Engineer: A threonine, the last of three in a row on one strand, lies at the heart of the site on our target, a Nocardiopsis protein of peptidase inhibitor family I36.

The target sequence: MTVLKKGLISATTAGAMLFTGTAVAAPAQAATGWDRCPHGYACLFSQPDGQGTIGIFKYGSPDLRQQGLDDNVRSVWNRAGATLALFSGYNHIGLTTTFPAYDHPSNSTDTEAGSAKVAW

The starting minibinder, 81 residues long: GRIITITIQGKKFDFKLHAKTEEARDKQLVSNFRFIYSEFREDGIKFKKKDLESFMKQLKEKGLLSEKLEKRLREAYKELQ

Structure prediction before any mutation:
């Protein structure tokens, strides 16, 4: 055990969030809220109101565990130009709901999501 | 939210409706249509005009089809051609 593990809460760049998609990955983002969702992408959030861990997708994810969002999607903003679909299982199995292209941000009462797809 | 089942060419699609206003629900229903169309395109299966009519008929049977929504769905179908 090292002080670094305790310092991990505070030592790295704030908001050490991983952006997925086509953007050049900056290892940390200090921003919070909805504005972290770039235009042209679908975004999933682990907390209401665009808070918490963000997943940013051009095309989707076969396994939301890779983004720390498995069964933990609490808000959504589909800024992509195509339908966003959520699935309860992995590999896009168990379609549950869709969000229209260029949607408004919204909180989700359905936290059971294992994968996502942007249906270009 | 209400779960609806739409069947197109024998394939079932279950959608949870989460919108809280009629306008938002109509937009979600159009996105449901676009998703179904995309699945058929991805599978290389032709989505025909009769499939659009079937989608709308199923919505009508569920009390979800309005004149405004019908126009939007026909526009979406044209755009996807």
């Amino acid at each position: 055990m090292t002080v670094l593990k305790k310092g991990l809460i505070s030592a790295t760049t704030a908001g050490a969030m991983l952006f997925t998609g086509t953007a050049v990955a900056a290892p940390a983002q200090a921003a919070t809220g909805w504005d972290r969702c770039p235009h042209g992408y679908a975004c999933l959030f682990s907390q209401p109101d665009g808070q918490g861990t963000i997943g940013i997708f051009k095309y989707g994810s076969p396994d939301l565990r890779q983004q720390g969002l498995d069964d933990n999607v609490r808000s959504v903003w589909n800024r992509a130009g195509a339908t966003l679909a959520l699935f309860s299982g992995y590999n896009h199995i168990g379609l549950t709901t869709t969000f229209p292209a260029y949607d408004h941000p919204s909180n989700s009462t359905d936290t059971e999501a294992g994968s996502a797809k942007v249906a270009w | 939210g209400r779960i609806i089942t739409i069947t197109i060419q024998g394939k079932k699609f279950d959608f949870k409706l989460h919108a809280k206003t009629e306008e938002a629900r109509d937009k979600q229903l159009v996105s449901n249509f676009r998703f179904i169309y995309s699945e058929f395109r991805e599978d290389g299966i032709k989505f025909k005009k009769k499939d659009l009519e079937s989608f709308m008929k199923q919505l009508k049977e569920k009390g979800l089809l309005s004149e405004k929504l019908e126009k939007r769905l026909r526009e979406a179908y044209k755009e996807l051609q």

How do they meet?

Analyst: All structures and binding outcomes here are computed predictions, not measurements. On binder strand 2, K16 pairs its backbone with target T96, while F13 and F15 rest on target L95. The following loop and helix 1 cover target T97 through P100, with several hydrogen bonds converging on that central threonine, T98.

Engineer: Does D26I leave the binder's predicted affinity intact?

Analyst: No, predicted affinity drops. Neither side chain at this helix 1 position keeps a target contact, but binder Q28 loses its hydrogen bond to the target T98 backbone, suggesting an indirect effect. The starting design remains the running best.

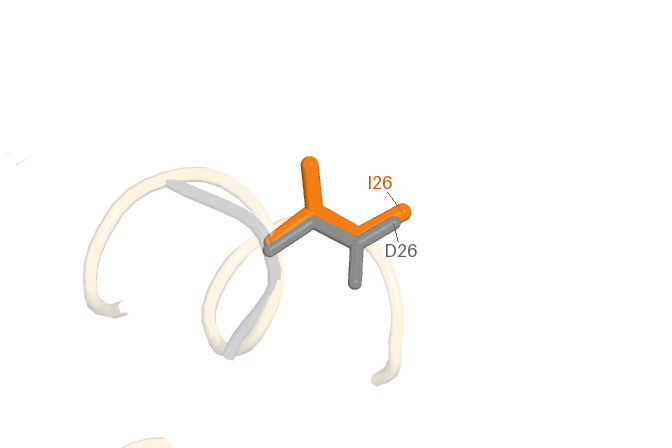
D26I, with the old side chain gray and the new one orange; target residues are blue in close-ups, though none is near enough here. Throughout, dashed lines are the polar contacts of just the one model drawn; the description keeps to bonds found in a majority of the models.

Engineer: Relative to the running best, would A24E be expected to raise or lower binding?

Analyst: Raise it, by prediction. Alanine has no lasting contact from this spot in helix 1, whereas the longer glutamate lies against target H104 and hydrogen-bonds to it. That seems to outweigh losing the salt bridge between binder K16 and target D110. A24E joins the running best.

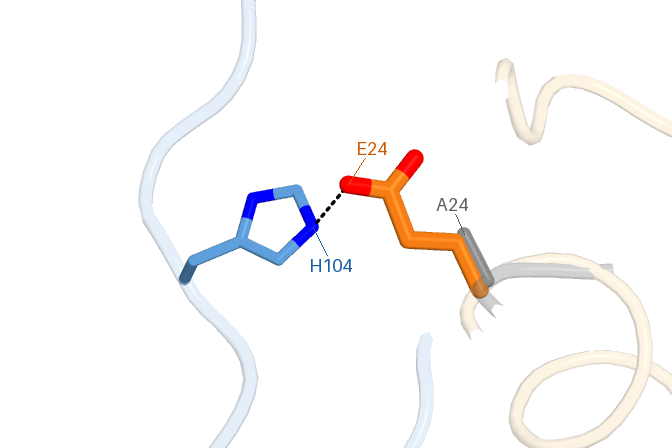
A24E beside target H104.

Engineer: Weaker or stronger: the binder with F35I?

Analyst: Much weaker, by prediction. From helix 1, the phenylalanine covers a largely hydrophobic patch of target A85, F87, L95 and T98. The isoleucine design cannot be placed reliably, perhaps because a smaller, branched side chain cannot replace the broad ring.

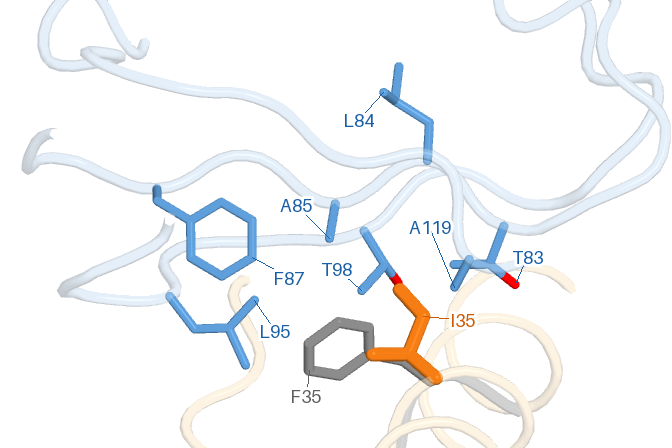
F35I with target residues including A85, F87, L95 and T98.

Engineer: What outcome would you anticipate from E42F?

Analyst: A large predicted decline. This helix 1 glutamate forms a salt bridge with target K117, while the uncharged ring finds no steady partner. Binder K27 also leaves target P100, and binder S31 comes off target T83.

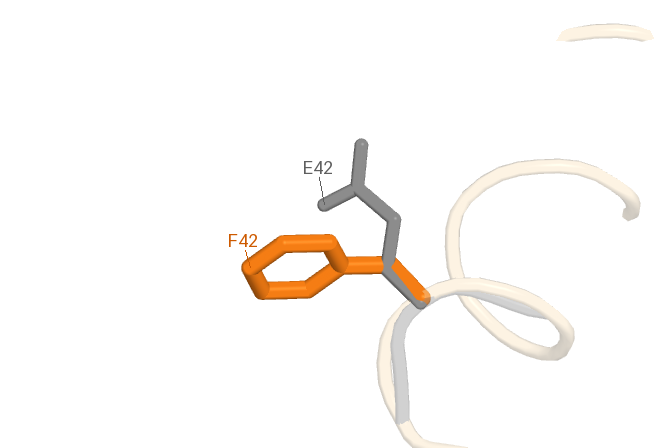
E42F, with no target residue close enough to draw.

Engineer: With F35E, does the binder become less sticky toward the target?

Analyst: Yes, far less in the model. The ring covering the patch around target F87 and L95 is gone, and no dependable arrangement emerges. Burying a charge on that nonpolar surface is probably costly.

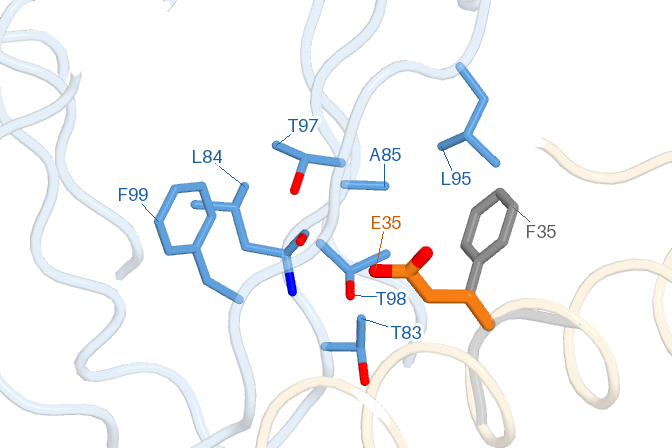
F35E with target residues including A85, L95 and T98.

Engineer: Is H18L likely to hurt the interaction?

Analyst: Yes, it is predicted to hurt badly. This loop histidine lies against target T97 and F99, hydrogen-bonding to T97 and the T98 backbone. Leucine keeps the packing and adds target S108 and T109, but cannot make those bonds, and binder K27 loses target P100. Extra packing apparently cannot replace the polar contacts.

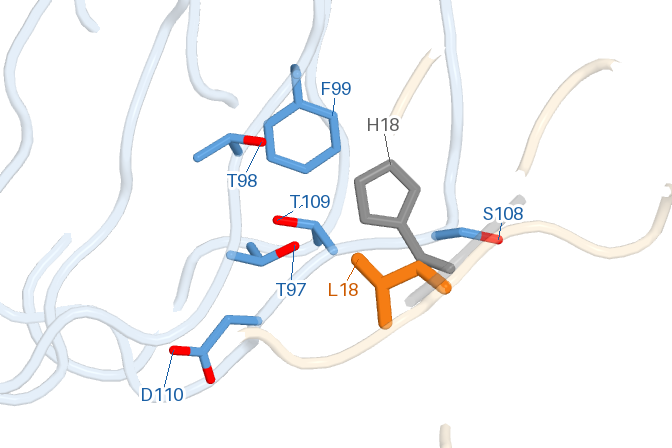
H18L with target T97, T98, F99, S108, T109 and D110.

Engineer: Does the modelled affinity survive S38L?

Analyst: No, computed affinity falls sharply. The helix 1 serine only grazes target A119 and W120. Leucine holds no steady contact, and the binder sits differently. Such faint original contacts do not explain so large a loss.

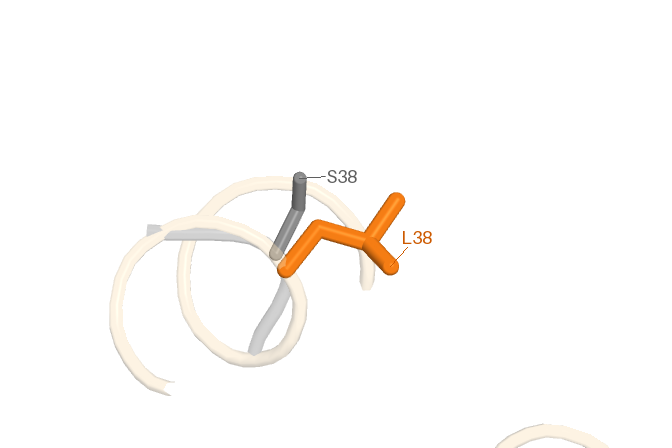
S38L, with no target residue close enough to draw.

Engineer: Is Q28V predicted to raise or lower binding?

Analyst: Lower it greatly, as modelled. Glutamine reaches from helix 1 to hydrogen-bond with target T97 and the T98 backbone. Valine can do neither and merely brushes target I93. Binder K16 also loses its bond to target T97, and binder H18 its hold on target T98 and F99.

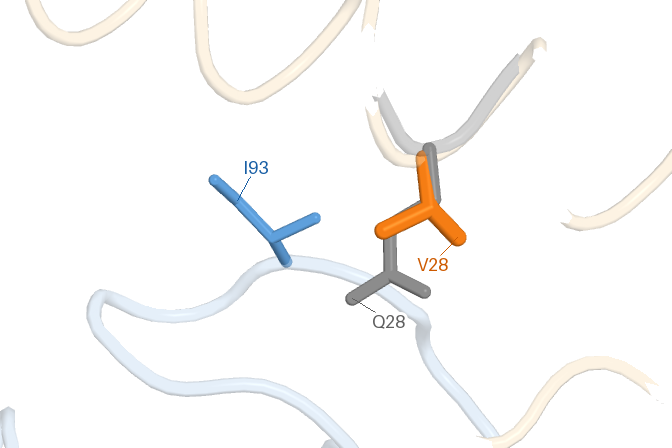
Q28V near target I93.

Engineer: Is the design with N32S weaker or stronger?

Analyst: Far weaker, as computed. The helix 1 asparagine hydrogen-bonds to target T98. With serine, the binder adopts another pose in which this residue just skims target I93. Serine may be too short to maintain the original contact.

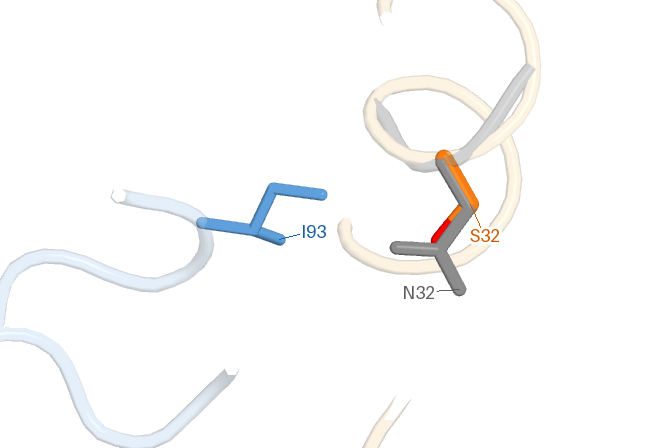
N32S near target I93.

Engineer: Is Q28Y expected to harm binding?

Analyst: Yes, severe harm is predicted. The glutamine that bonds to target T97 and T98 is gone, and the binder's placement becomes uncertain. Tyrosine can hydrogen-bond, but its bulky ring probably cannot reproduce the amide's geometry.

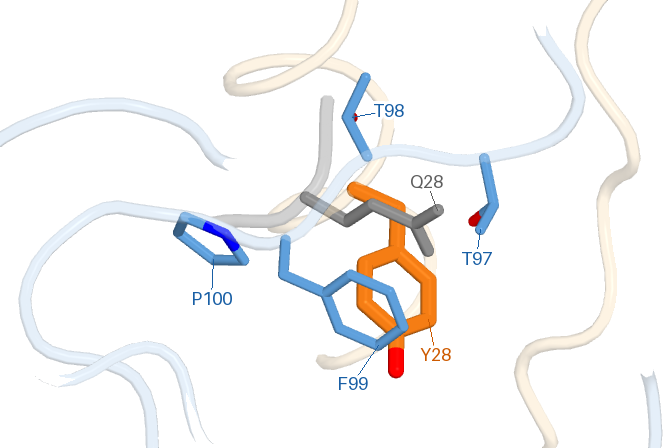
Q28Y with target T97, T98, F99 and P100.

Engineer: What would you anticipate from E39P?

Analyst: A steep decline in predicted binding. The glutamate's salt bridge to target K117 disappears, proline finds no lasting contact, and the pose changes. Proline also lacks the backbone hydrogen that helices rely on, so it may distort helix 1.

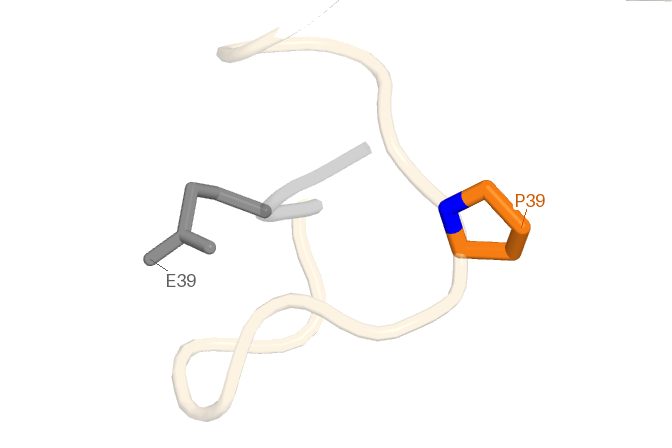
E39P, with no target residue close enough to draw.

Engineer: Does N32I make the binder less sticky?

Analyst: No, it is predicted to become stickier. Isoleucine trades the hydrogen bond to target T98 for packing against that same residue, whose methyl group offers some nonpolar surface. Taken with N32S, this suggests that filling the space matters more here than polarity. The running best now carries A24E and N32I.

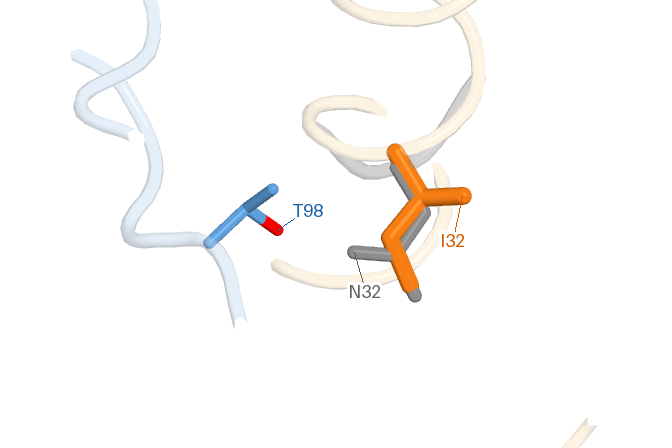
N32I beside target T98.

Engineer: Does Q28L leave predicted affinity intact?

Analyst: No, modelled affinity drops a long way, and no trustworthy pose appears. Leucine is close to glutamine in size but cannot hydrogen-bond to target T97 or T98, which points to the amide as the important feature.

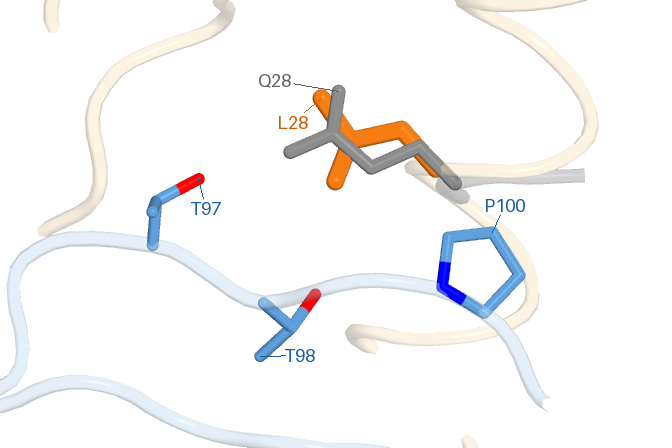
Q28L with target T97, T98 and P100.

Engineer: Against the running best, is R34P expected to raise or lower binding?

Analyst: Lower it substantially, by prediction. Arginine and proline both make only glancing contact with target T83, but binder I32 no longer rests on target T98. A proline within helix 1 plausibly disturbs how its neighbours are presented.

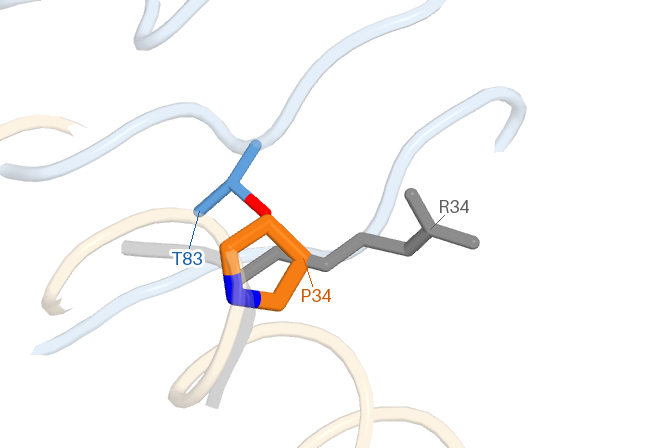
R34P near target T83.

Engineer: Weaker or stronger with F35V?

Analyst: Much weaker in the model. Valine still meets target A85, L95 and T98 and adds T83, but misses F87. Binder S31 also loses a backbone hydrogen bond to target T83. Together with F35I and F35E, this suggests that the patch needs the ring's reach.

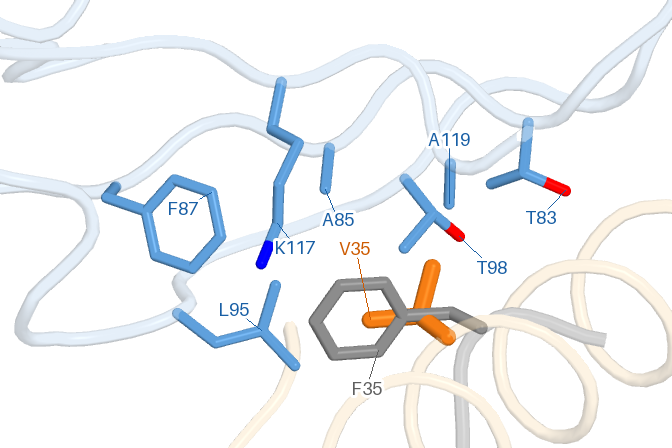
F35V with target residues including T83, A85, F87, L95 and T98.

Engineer: Would S38D hurt the interaction?

Analyst: Yes, it is expected to hurt greatly. Serine lightly touches target A119 and W120, while the aspartate design has no reliable pose to inspect. Since leucine also fares poorly, room may be limited here, though the contacts do not establish that.

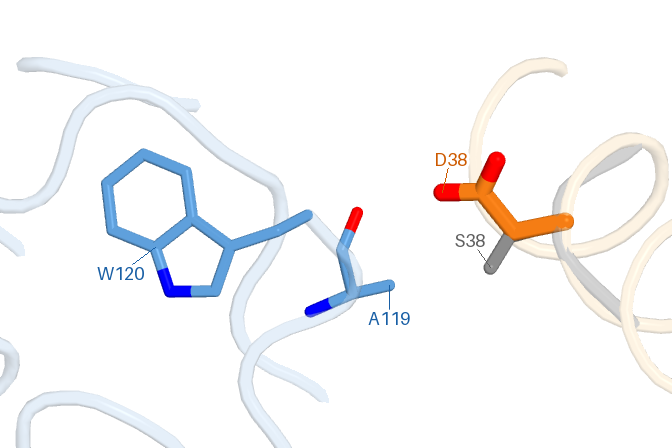
S38D with target A119 and W120.

Engineer: What outcome do you expect for Q28T?

Analyst: A large computed decline, with the binder's position unresolved. Threonine is polar, but probably too short to span the gap that glutamine crosses to target T97 and T98.

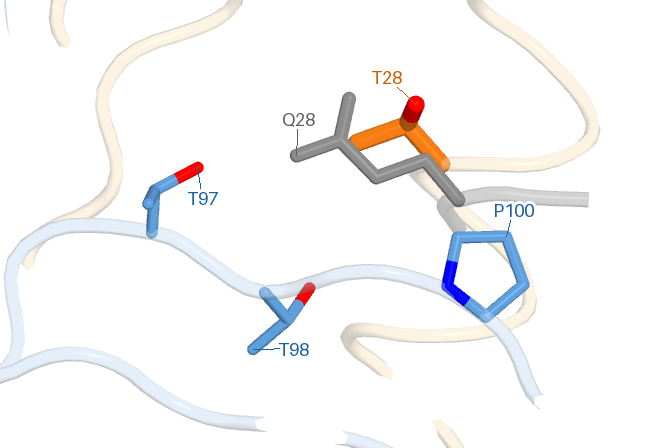
Q28T with target T97, T98 and P100.

Engineer: With N32I now in place, does Q28Y make the binder less sticky?

Analyst: Yes, again far less sticky by prediction, and again without a convincing pose. The packing from binder I32 apparently cannot make up for glutamine's bonds to target T97 and T98.

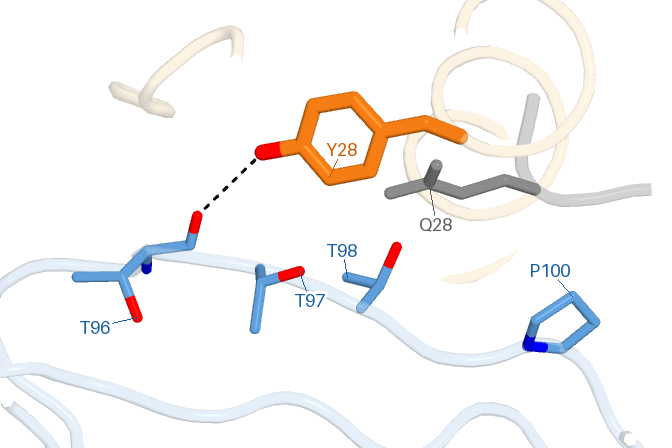
Q28Y with target T96, T97, T98 and P100.

Engineer: Does D14P leave computed affinity unchanged?

Analyst: No, predicted affinity actually increases, and D14P joins the running best. Both residues only brush target L95 and T96 from strand 2, so their contacts do not explain the gain. Proline may steady the backbone just before binder K16 pairs with target T96.

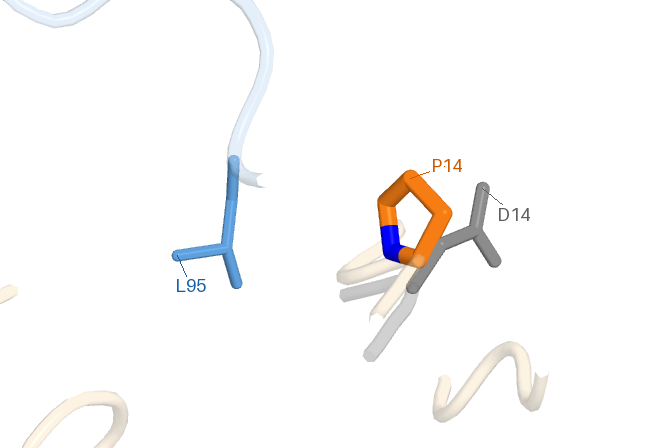
D14P near target L95.

Engineer: Which design is best overall?

Analyst: The one carrying D14P, A24E and N32I. It is predicted to bind far better than the start, and its interface is modelled with confidence.

Its sequence: GRIITITIQGKKFPFKLHAKTEEERDKQLVSIFRFIYSEFREDGIKFKKKDLESFMKQLKEKGLLSEKLEKRLREAYKELQ

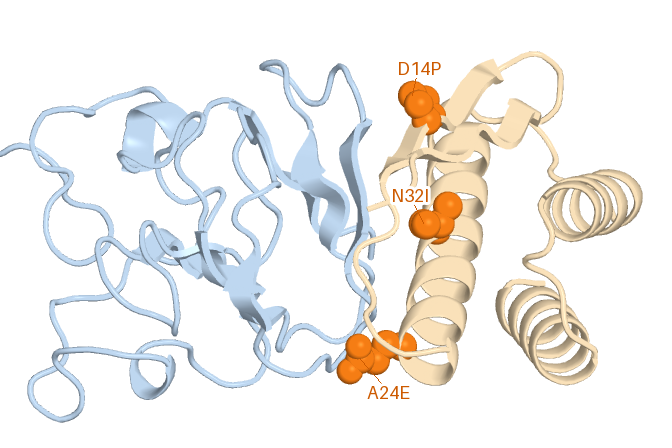
The whole final complex, with the target pale blue, the binder pale orange, and binder P14, E24 and I32 as orange spheres.

Engineer: What does this target want from a binder?

Analyst: The predictions favor precise hydrogen bonds along the target's threonine strand: backbone pairing from binder K16, histidine at 18 and glutamine at 28. Beside these they favor nonpolar packing, with binder F35 across the target's F87 and L95 patch and binder I32 on target T98. Binder F13, K27 and S31 also make contact, though no design varies them.

At the edges, they favor glutamates, with binder 24 reaching target H104 and binder 39 and 42 pairing with target K117. The final model also shows binder K16 bridging to target D110 again, and binder R41 bonding to the target W120 backbone.

Within the binder, they favor keeping D26 and the small S38, and disfavor shrinking or charging F35, shortening residue 32, or replacing H18 or Q28. Proline depends on its setting: it is favored at 14 on the strand, but disfavored at 34 and 39 in the helix that carries much of the interface.